Student: What surface does this nanobody cover on its target, an integron gene cassette protein from Pseudomonadota?

Target: MQVSVLVILFRGRERITIHDDSIKAWSELVQFVDASWSDSHATAQICPPTAEEERIQLFFSETGASYILGEADISALAARVLPMKD

Starting nanobody: QVQLVESGGGSVQAGGSLRLSCAASGSISSLKTVGWFRQAPGKEREGVAALMTRFGPTYYADSVKGRFTVSLDNAKNTVYLQMNSLKPEDTALYYCAAKKTMNSHTLEEGEYDYWGQGTQVTVSA

Co-folded model of the target and the binder:
Amino acid sequence: MQVSVLVILFRGRERITIHDDSIKAWSELVQFVDASWSDSHATAQICPPTAEEERIQLFFSETGASYILGEADISALAARVLPMKD
Amino acid sequence: QVQLVESGGGSVQAGGSLRLSCAASGSISSLKTVGWFRQAPGKEREGVAALMTRFGPTYYADSVKGRFTVSLDNAKNTVYLQMNSLKPEDTALYYCAAKKTMNSHTLEEGEYDYWGQGTQVTVSA
Repeated sequence: MQVSVLVILFRGRERITIHDDSIKAWSELVQFVDASWSDSHATAQICPPTAEEERIQLFFSETGASYILGEADISALAARVLPMKD
Repeated sequence: QVQLVESGGGSVQAGGSLRLSCAASGSISSLKTVGWFRQAPGKEREGVAALMTRFGPTYYADSVKGRFTVSLDNAKNTVYLQMNSLKPEDTALYYCAAKKTMNSHTLEEGEYDYWGQGTQVTVSA
């Protein structure tokens, strides 16, 4: 059972989210950047680039935040939980 | 179990062009990022360009922006580095590398798990 994991470090806090696939994880990253744009002093006065990739790149370079998006196999954990939820 | 094989290196005069290829084989469906790195004699290896395979975003070192273009041919599982307006400073051993993640530090070599053998690019004045 593969899931996509997104980890964002912003303002010294870790945000960890789990998604069905990398498309959904990337969409969450875009939404995070867009929601944080006006709240971050580093980016609040900059017009966000229209291109999503450019907008993400600028946000992380200006704010000092970081992210990682990868895959994880949760089969062992899912086996401990899923049968109990029938 | 990913194998990366670079090709297309060679010698060219300043102002010339070369196209490097990185052919990927093995368990390549899990790769999310492919990057090009280079190491000039006496220097540390540095990131040059990278591409995220699923969505197509590209990244470039400032020293190569506007001159180099990275691209992907999904049908051939091959990533290209088109190098135009070459300078003697571009002389280096060029490596293809890949990883199973995307991250905000796309041009940092420590994040890459799979590496090719390298192909030499020599640019004469």

Tutor: It spans two helices and a strand. Numbering each chain sequentially, the binder's CDR2 lies against target helix residues Ser22, Ile23, Trp26, Glu53 and Gln57. CDR3 follows the strand from Ser66 to Leu69, and Lys32 in CDR1 reaches target Glu71. All structures and binding changes here are computed, not measured.

Student: What does Pro57→Leu/Ser104→Asn do in the binder?

Tutor: Predicted affinity rises, and this mutant becomes the running best. Leu57 in CDR2 keeps proline's contact with target Glu53 and adds Trp26. Asn104 in CDR3 stays against Phe60, Ser66 and Tyr67, giving up a backbone-to-backbone hydrogen bond while its amide bonds to the backbones of both Ala65 and Tyr67. Either substitution could be responsible.

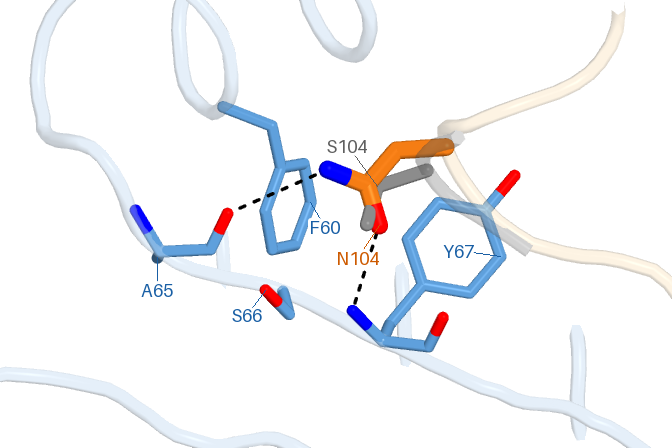
Ser104→Asn, with the old side chain gray, the new one orange, and target Phe60, Ala65, Ser66 and Tyr67 blue. Dashes in these pictures mark polar contacts in a single prediction; only those that persist from model to model count as bonds in the text.

Student: And Lys32→Ile/Arg54→Lys/Asn103→Asp?

Tutor: That is expected to reduce affinity. Ile32 cannot form lysine's salt bridge with target Glu71, Lys54 loses arginine's contact with Ile23, and Asp103 loses a backbone hydrogen bond to Tyr67. Binder Met52 also leaves Trp26, so the losses are spread across all three loops.

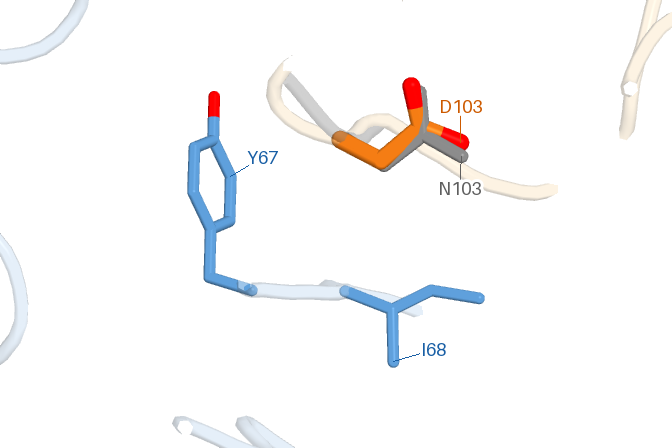
Asn103→Asp beside target Tyr67 and Ile68.

Student: What about Phe55→Tyr/Tyr59→Gln/Asn104→Asp?

Tutor: Predicted affinity falls sharply. No reliable binding arrangement emerges, so only the old contacts can guide us: Phe55 with target Ser22, Ile23 and Trp26, Tyr59 with Gln57, and Asn104 with the backbone. Aspartate lacks the amide's hydrogen bond donor, which may matter.

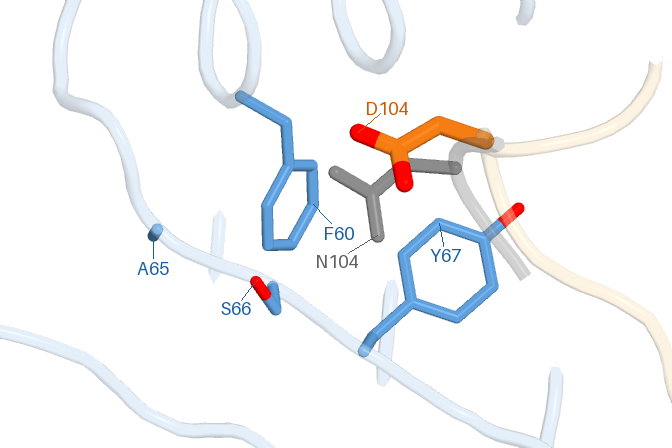
Asn104→Asp laid onto the earlier design's pose, with target Phe60, Ala65, Ser66 and Tyr67.

Student: How does Arg54→His/Tyr59→Ser fare?

Tutor: It is predicted to diminish binding. His54 only grazes target Ile23, and Ser59 replaces the ring's packing against Gln57 with a hydrogen bond. Both side chains are shorter, and the new bond apparently does not repay the lost surface.

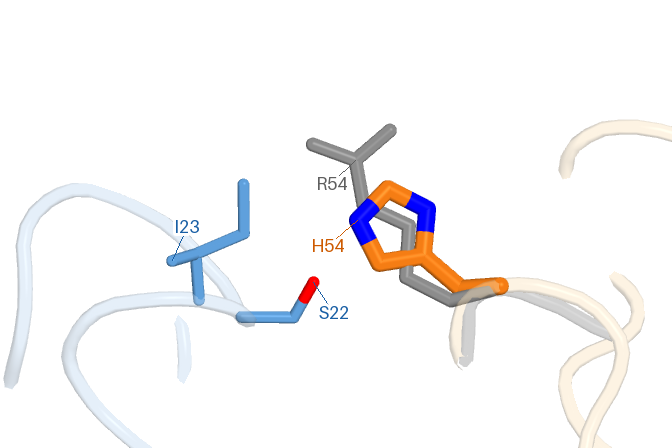
Arg54→His near target Ser22 and Ile23.

Student: Suppose the substitutions are Thr58→His/Tyr59→Ser/Thr101→Val.

Tutor: Predicted affinity stays about level, and the running best stands. Ser59 hardly reaches target Gln57 and binder Asn103 loses its bond to Tyr67, but the backbone of His58 gains hydrogen bonds to Glu53 and Gln57. Val101 rests on Ile68 as threonine does. Gains and losses may cancel.

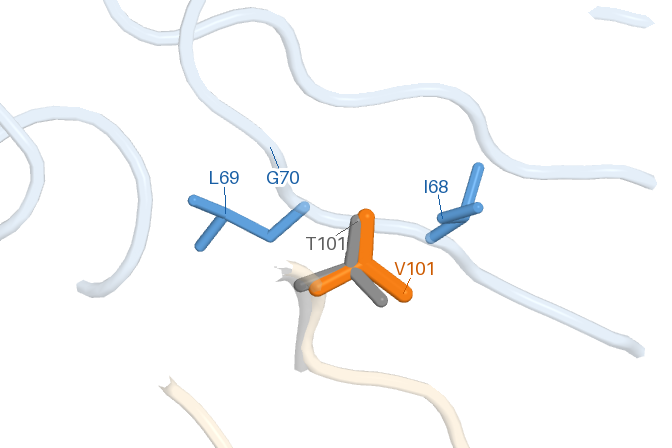
Thr101→Val alongside target Ile68, Leu69 and Gly70.

Student: What happens with Arg54→Ile/Tyr59→Ala?

Tutor: This pair is expected to reduce affinity greatly. Ile54 shifts from target Ile23 to Ser22, Ala59 makes no lasting contact, and binder Met52 parts from Trp26. Lys32 gains a bond to Ser22, but CDR2 seems to lose too much of its hold.

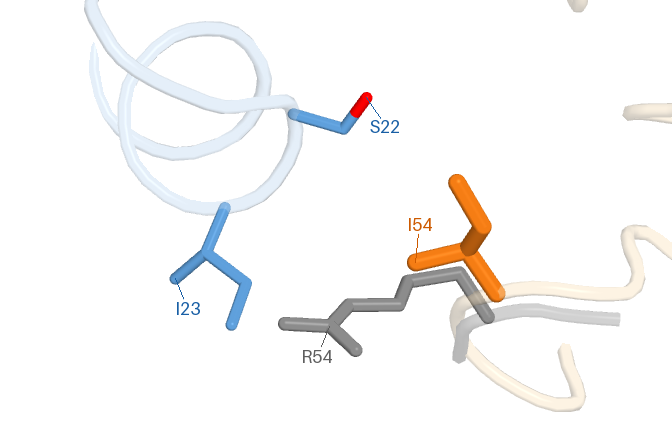
Arg54→Ile with target Ser22 and Ile23.

Student: And large aromatics there, Arg54→Tyr/Tyr59→Trp?

Tutor: Predicted affinity falls steeply. Yet Tyr54 keeps the contact with target Ile23, Trp59 touches Glu53 and Gln57 and hydrogen bonds to the latter, and Lys32 again bonds to Ser22. The contacts do not explain this result.

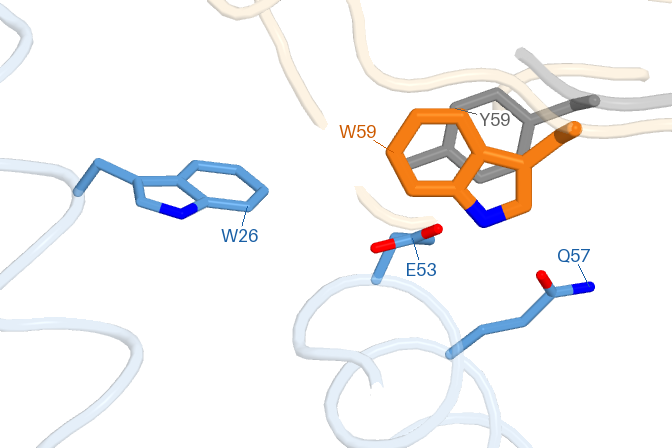
Tyr59→Trp among target Trp26, Glu53 and Gln57.

Student: What comes of Phe55→Tyr/Leu57→Pro?

Tutor: The mutant is predicted to diminish binding. Tyr55 retains target Ile23 but loses Ser22 and Trp26, and binder Arg54 slips off Ile23. Pro57 touches the same residues as leucine, so I suspect the added hydroxyl fits poorly on this largely hydrophobic patch.

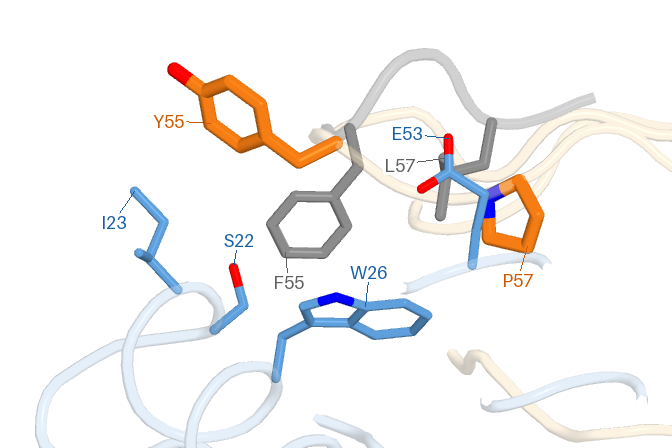
Phe55→Tyr/Leu57→Pro facing target Ser22, Ile23, Trp26 and Glu53.

Student: How about Phe55→Leu/Asn104→Lys?

Tutor: Predicted affinity falls a long way, and the binder's placement becomes uncertain. Leucine removes the aromatic ring beside target Trp26, while lysine puts a long, charged chain where a compact amide meets the target backbone. Either could disrupt the fit.

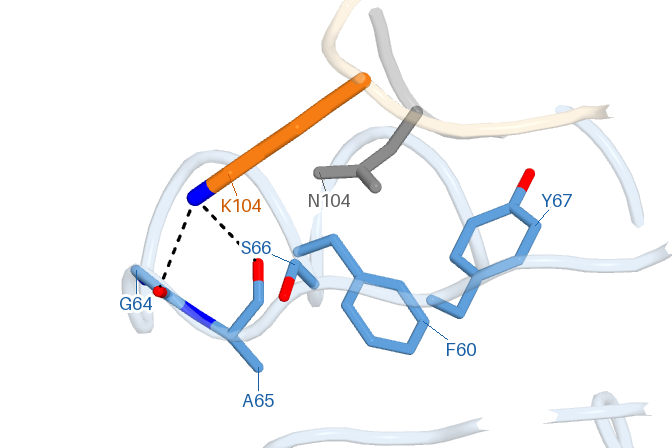
Asn104→Lys with target Phe60, Gly64, Ala65, Ser66 and Tyr67.

Student: What is the effect of Lys32→Tyr/Thr101→Pro?

Tutor: It is expected to reduce affinity. Tyr32 forfeits the salt bridge with target Glu71, although binder Leu31 moves against that end of the strand. Pro101 still touches Ile68, but Met102 loses its packing with Leu69 and Asn103 its bond to Tyr67. Proline's rigid backbone may disturb how CDR3 follows the strand.

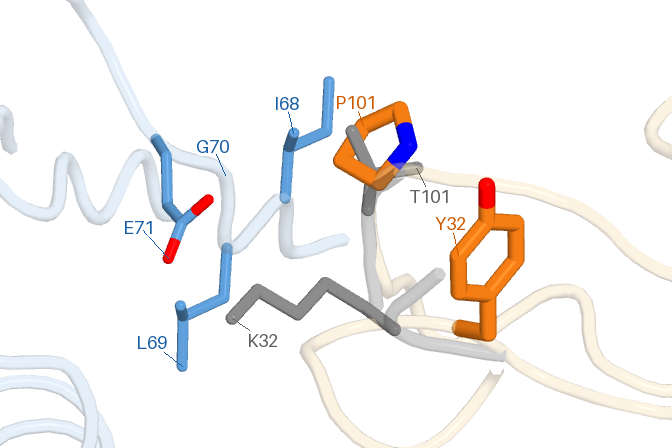
Lys32→Tyr/Thr101→Pro along target Ile68, Leu69, Gly70 and Glu71.

Student: And Leu57→Lys/Met102→Tyr?

Tutor: Predicted binding is essentially unchanged, so neither is kept. Lys57 stays against target Trp26 and trades the Glu53 contact for a salt bridge with Glu52. Tyr102 preserves both the packing and the backbone hydrogen bond with Leu69, which suggests some freedom in that side chain.

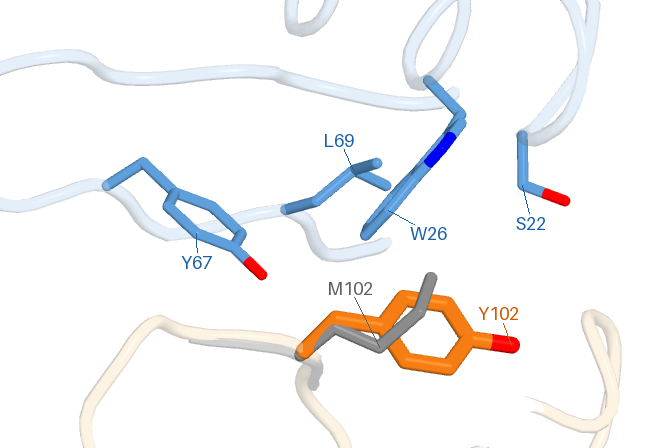
Met102→Tyr near target Ser22, Trp26, Tyr67 and Leu69.

Student: What does Thr101→Ile/Asn103→Thr give?

Tutor: It is predicted to boost binding and becomes the running best. Both positions still lie against target Ile68, and position 103 actually loses its backbone bond to Tyr67. Isoleucine offers Ile68 a more hydrophobic partner, and both new residues are beta-branched, which suits an extended backbone. Those are plausible reasons, though the contacts show no clear gain.

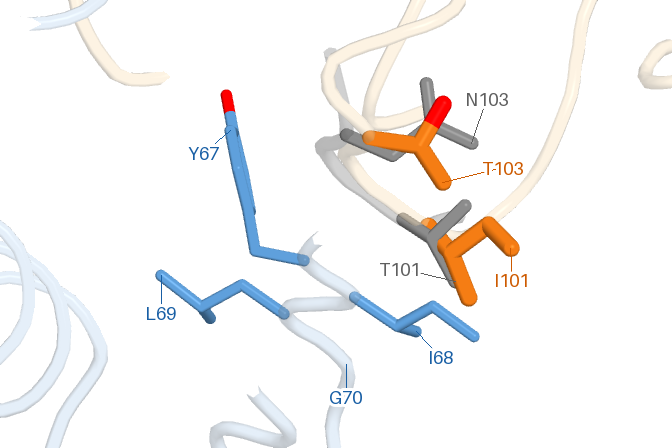
Thr101→Ile/Asn103→Thr beside target Tyr67, Ile68, Leu69 and Gly70.

Student: Then Thr58→Ile/Asn104→Arg?

Tutor: Predicted affinity falls drastically, with no dependable model of the complex. Thr58 only brushes target Glu53, whereas Asn104 has two backbone partners to lose. Every mutant with a charge at 104 has given this result, though each carries other substitutions too.

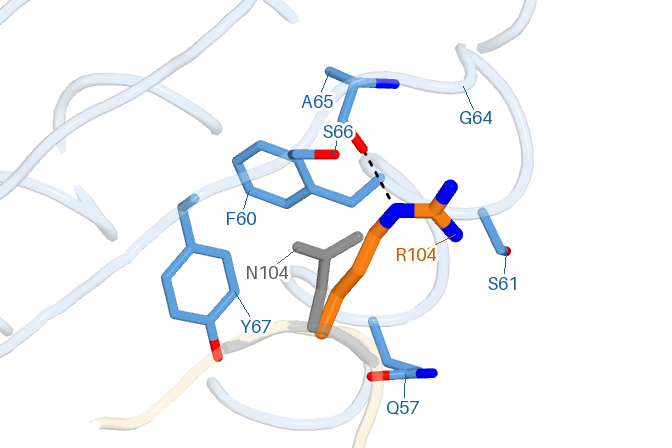
Asn104→Arg with target Gln57, Phe60, Ser61, Gly64, Ala65, Ser66 and Tyr67.

Student: What about Leu57→Pro/Lys99→Ala/Thr106→Ala?

Tutor: This is expected to enhance affinity, and all three are carried forward. Pro57 touches target Gln57 as well as Trp26 and Glu53, and the backbones of binder Gly56 and Thr58 gain hydrogen bonds to Glu53 and Gln57 respectively. Met102 replaces Met52 against Trp26, while Thr103 leaves Ile68.

Positions 99 and 106 in CDR3 make no steady contact before or after, so any effect is probably indirect, through loop shape. Since proline also appears in the earlier setback with Tyr55, its value may depend on the rest of the design.

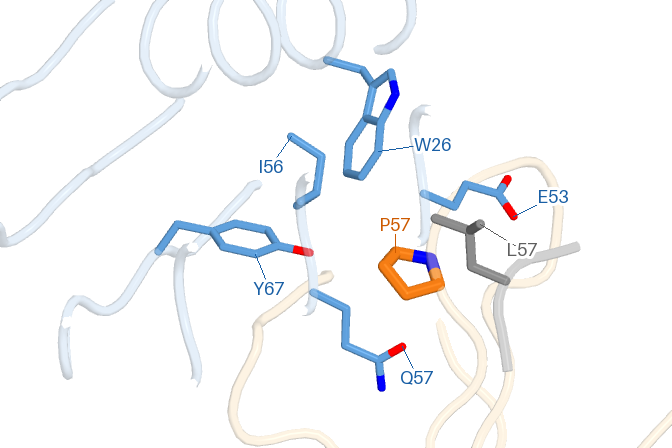
Leu57→Pro, with the old binder laid onto the new pose, and target Trp26, Glu53, Ile56, Gln57 and Tyr67.

Student: How does Lys32→Arg/Tyr59→Met do?

Tutor: Predicted affinity falls. Arg32 keeps the salt bridge with target Glu71 but not lysine's packing, Met59 scarcely meets Gln57, and binder Gly56 loses its bond to Glu53. Preserving charge and approximate bulk appears insufficient.

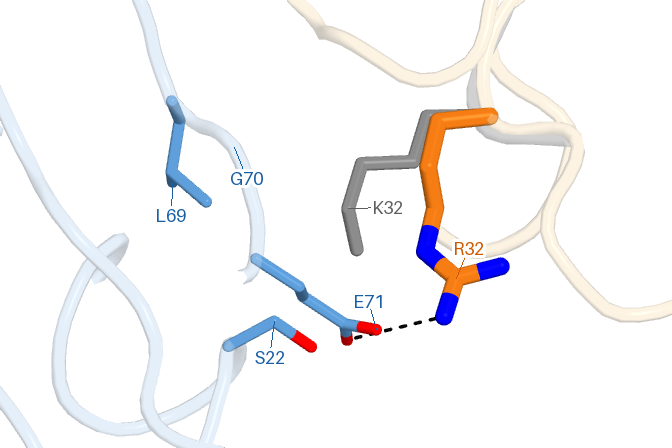
Lys32→Arg near target Ser22, Leu69, Gly70 and Glu71.

Student: And Pro57→Phe/Thr103→Ala?

Tutor: That is predicted to diminish binding severely. Phe57 loses target Gln57, the backbone bonds from Gly56 and Thr58 disappear, and Phe55 leaves Ser22, although Tyr59 gains contact with Glu53. The bulky ring may displace CDR2. Ala103 also lacks the hydroxyl that Thr103 offers to the Tyr67 backbone in the running best.

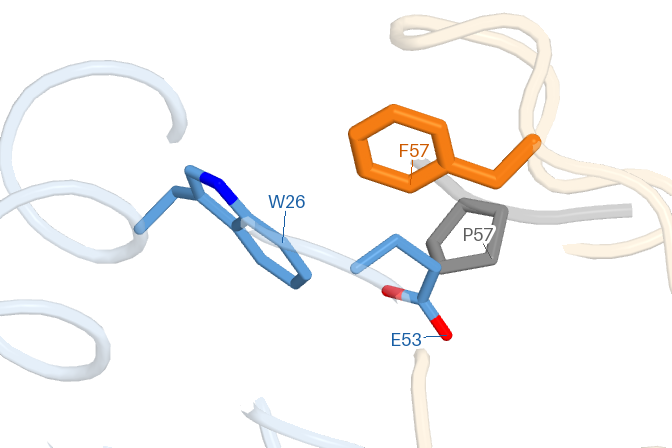
Pro57→Phe, with the old binder laid onto the new pose, beside target Trp26 and Glu53.

Student: Which design is best overall?

Tutor: The one combining Lys99→Ala/Thr101→Ile/Asn103→Thr/Ser104→Asn/Thr106→Ala, with the original Pro57 restored. Its predicted affinity is far above that of the start, and its interface is modelled with confidence.

Final nanobody: QVQLVESGGGSVQAGGSLRLSCAASGSISSLKTVGWFRQAPGKEREGVAALMTRFGPTYYADSVKGRFTVSLDNAKNTVYLQMNSLKPEDTALYYCAAAKIMTNHALEEGEYDYWGQGTQVTVSA

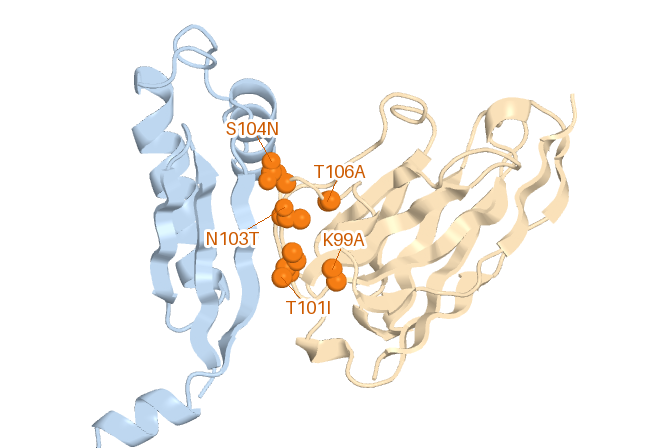
The final complex, with the target pale blue, the binder pale orange, and side chains that differ from the start as orange spheres.

Student: So what does this target want from a binder?

Tutor: Along the target's strand, the predictions favor hydrophobic Ile101 against Ile68, a sizeable side chain at 102 with its backbone bonded to Leu69, and small, neutral hydrogen bonders, Thr103 and Asn104, facing the backbones of Tyr67 and Ala65. Binder His105 bonds to Ser66, and Lys32 pairs with Glu71.

On the helices, they favor Arg54 against target Ile23, the plain ring of Phe55 over Ile23 and Trp26, and Tyr59 against Gln57, with compact Pro57 between backbone bonds to Glu53 and Gln57.

They argue against a charge at 104, proline at 101, phenylalanine at 57, and replacing Lys32, Arg54 or Phe55, while no replacement for Tyr59 brings a predicted gain. Because the substitutions come in groups, each preference remains an inference.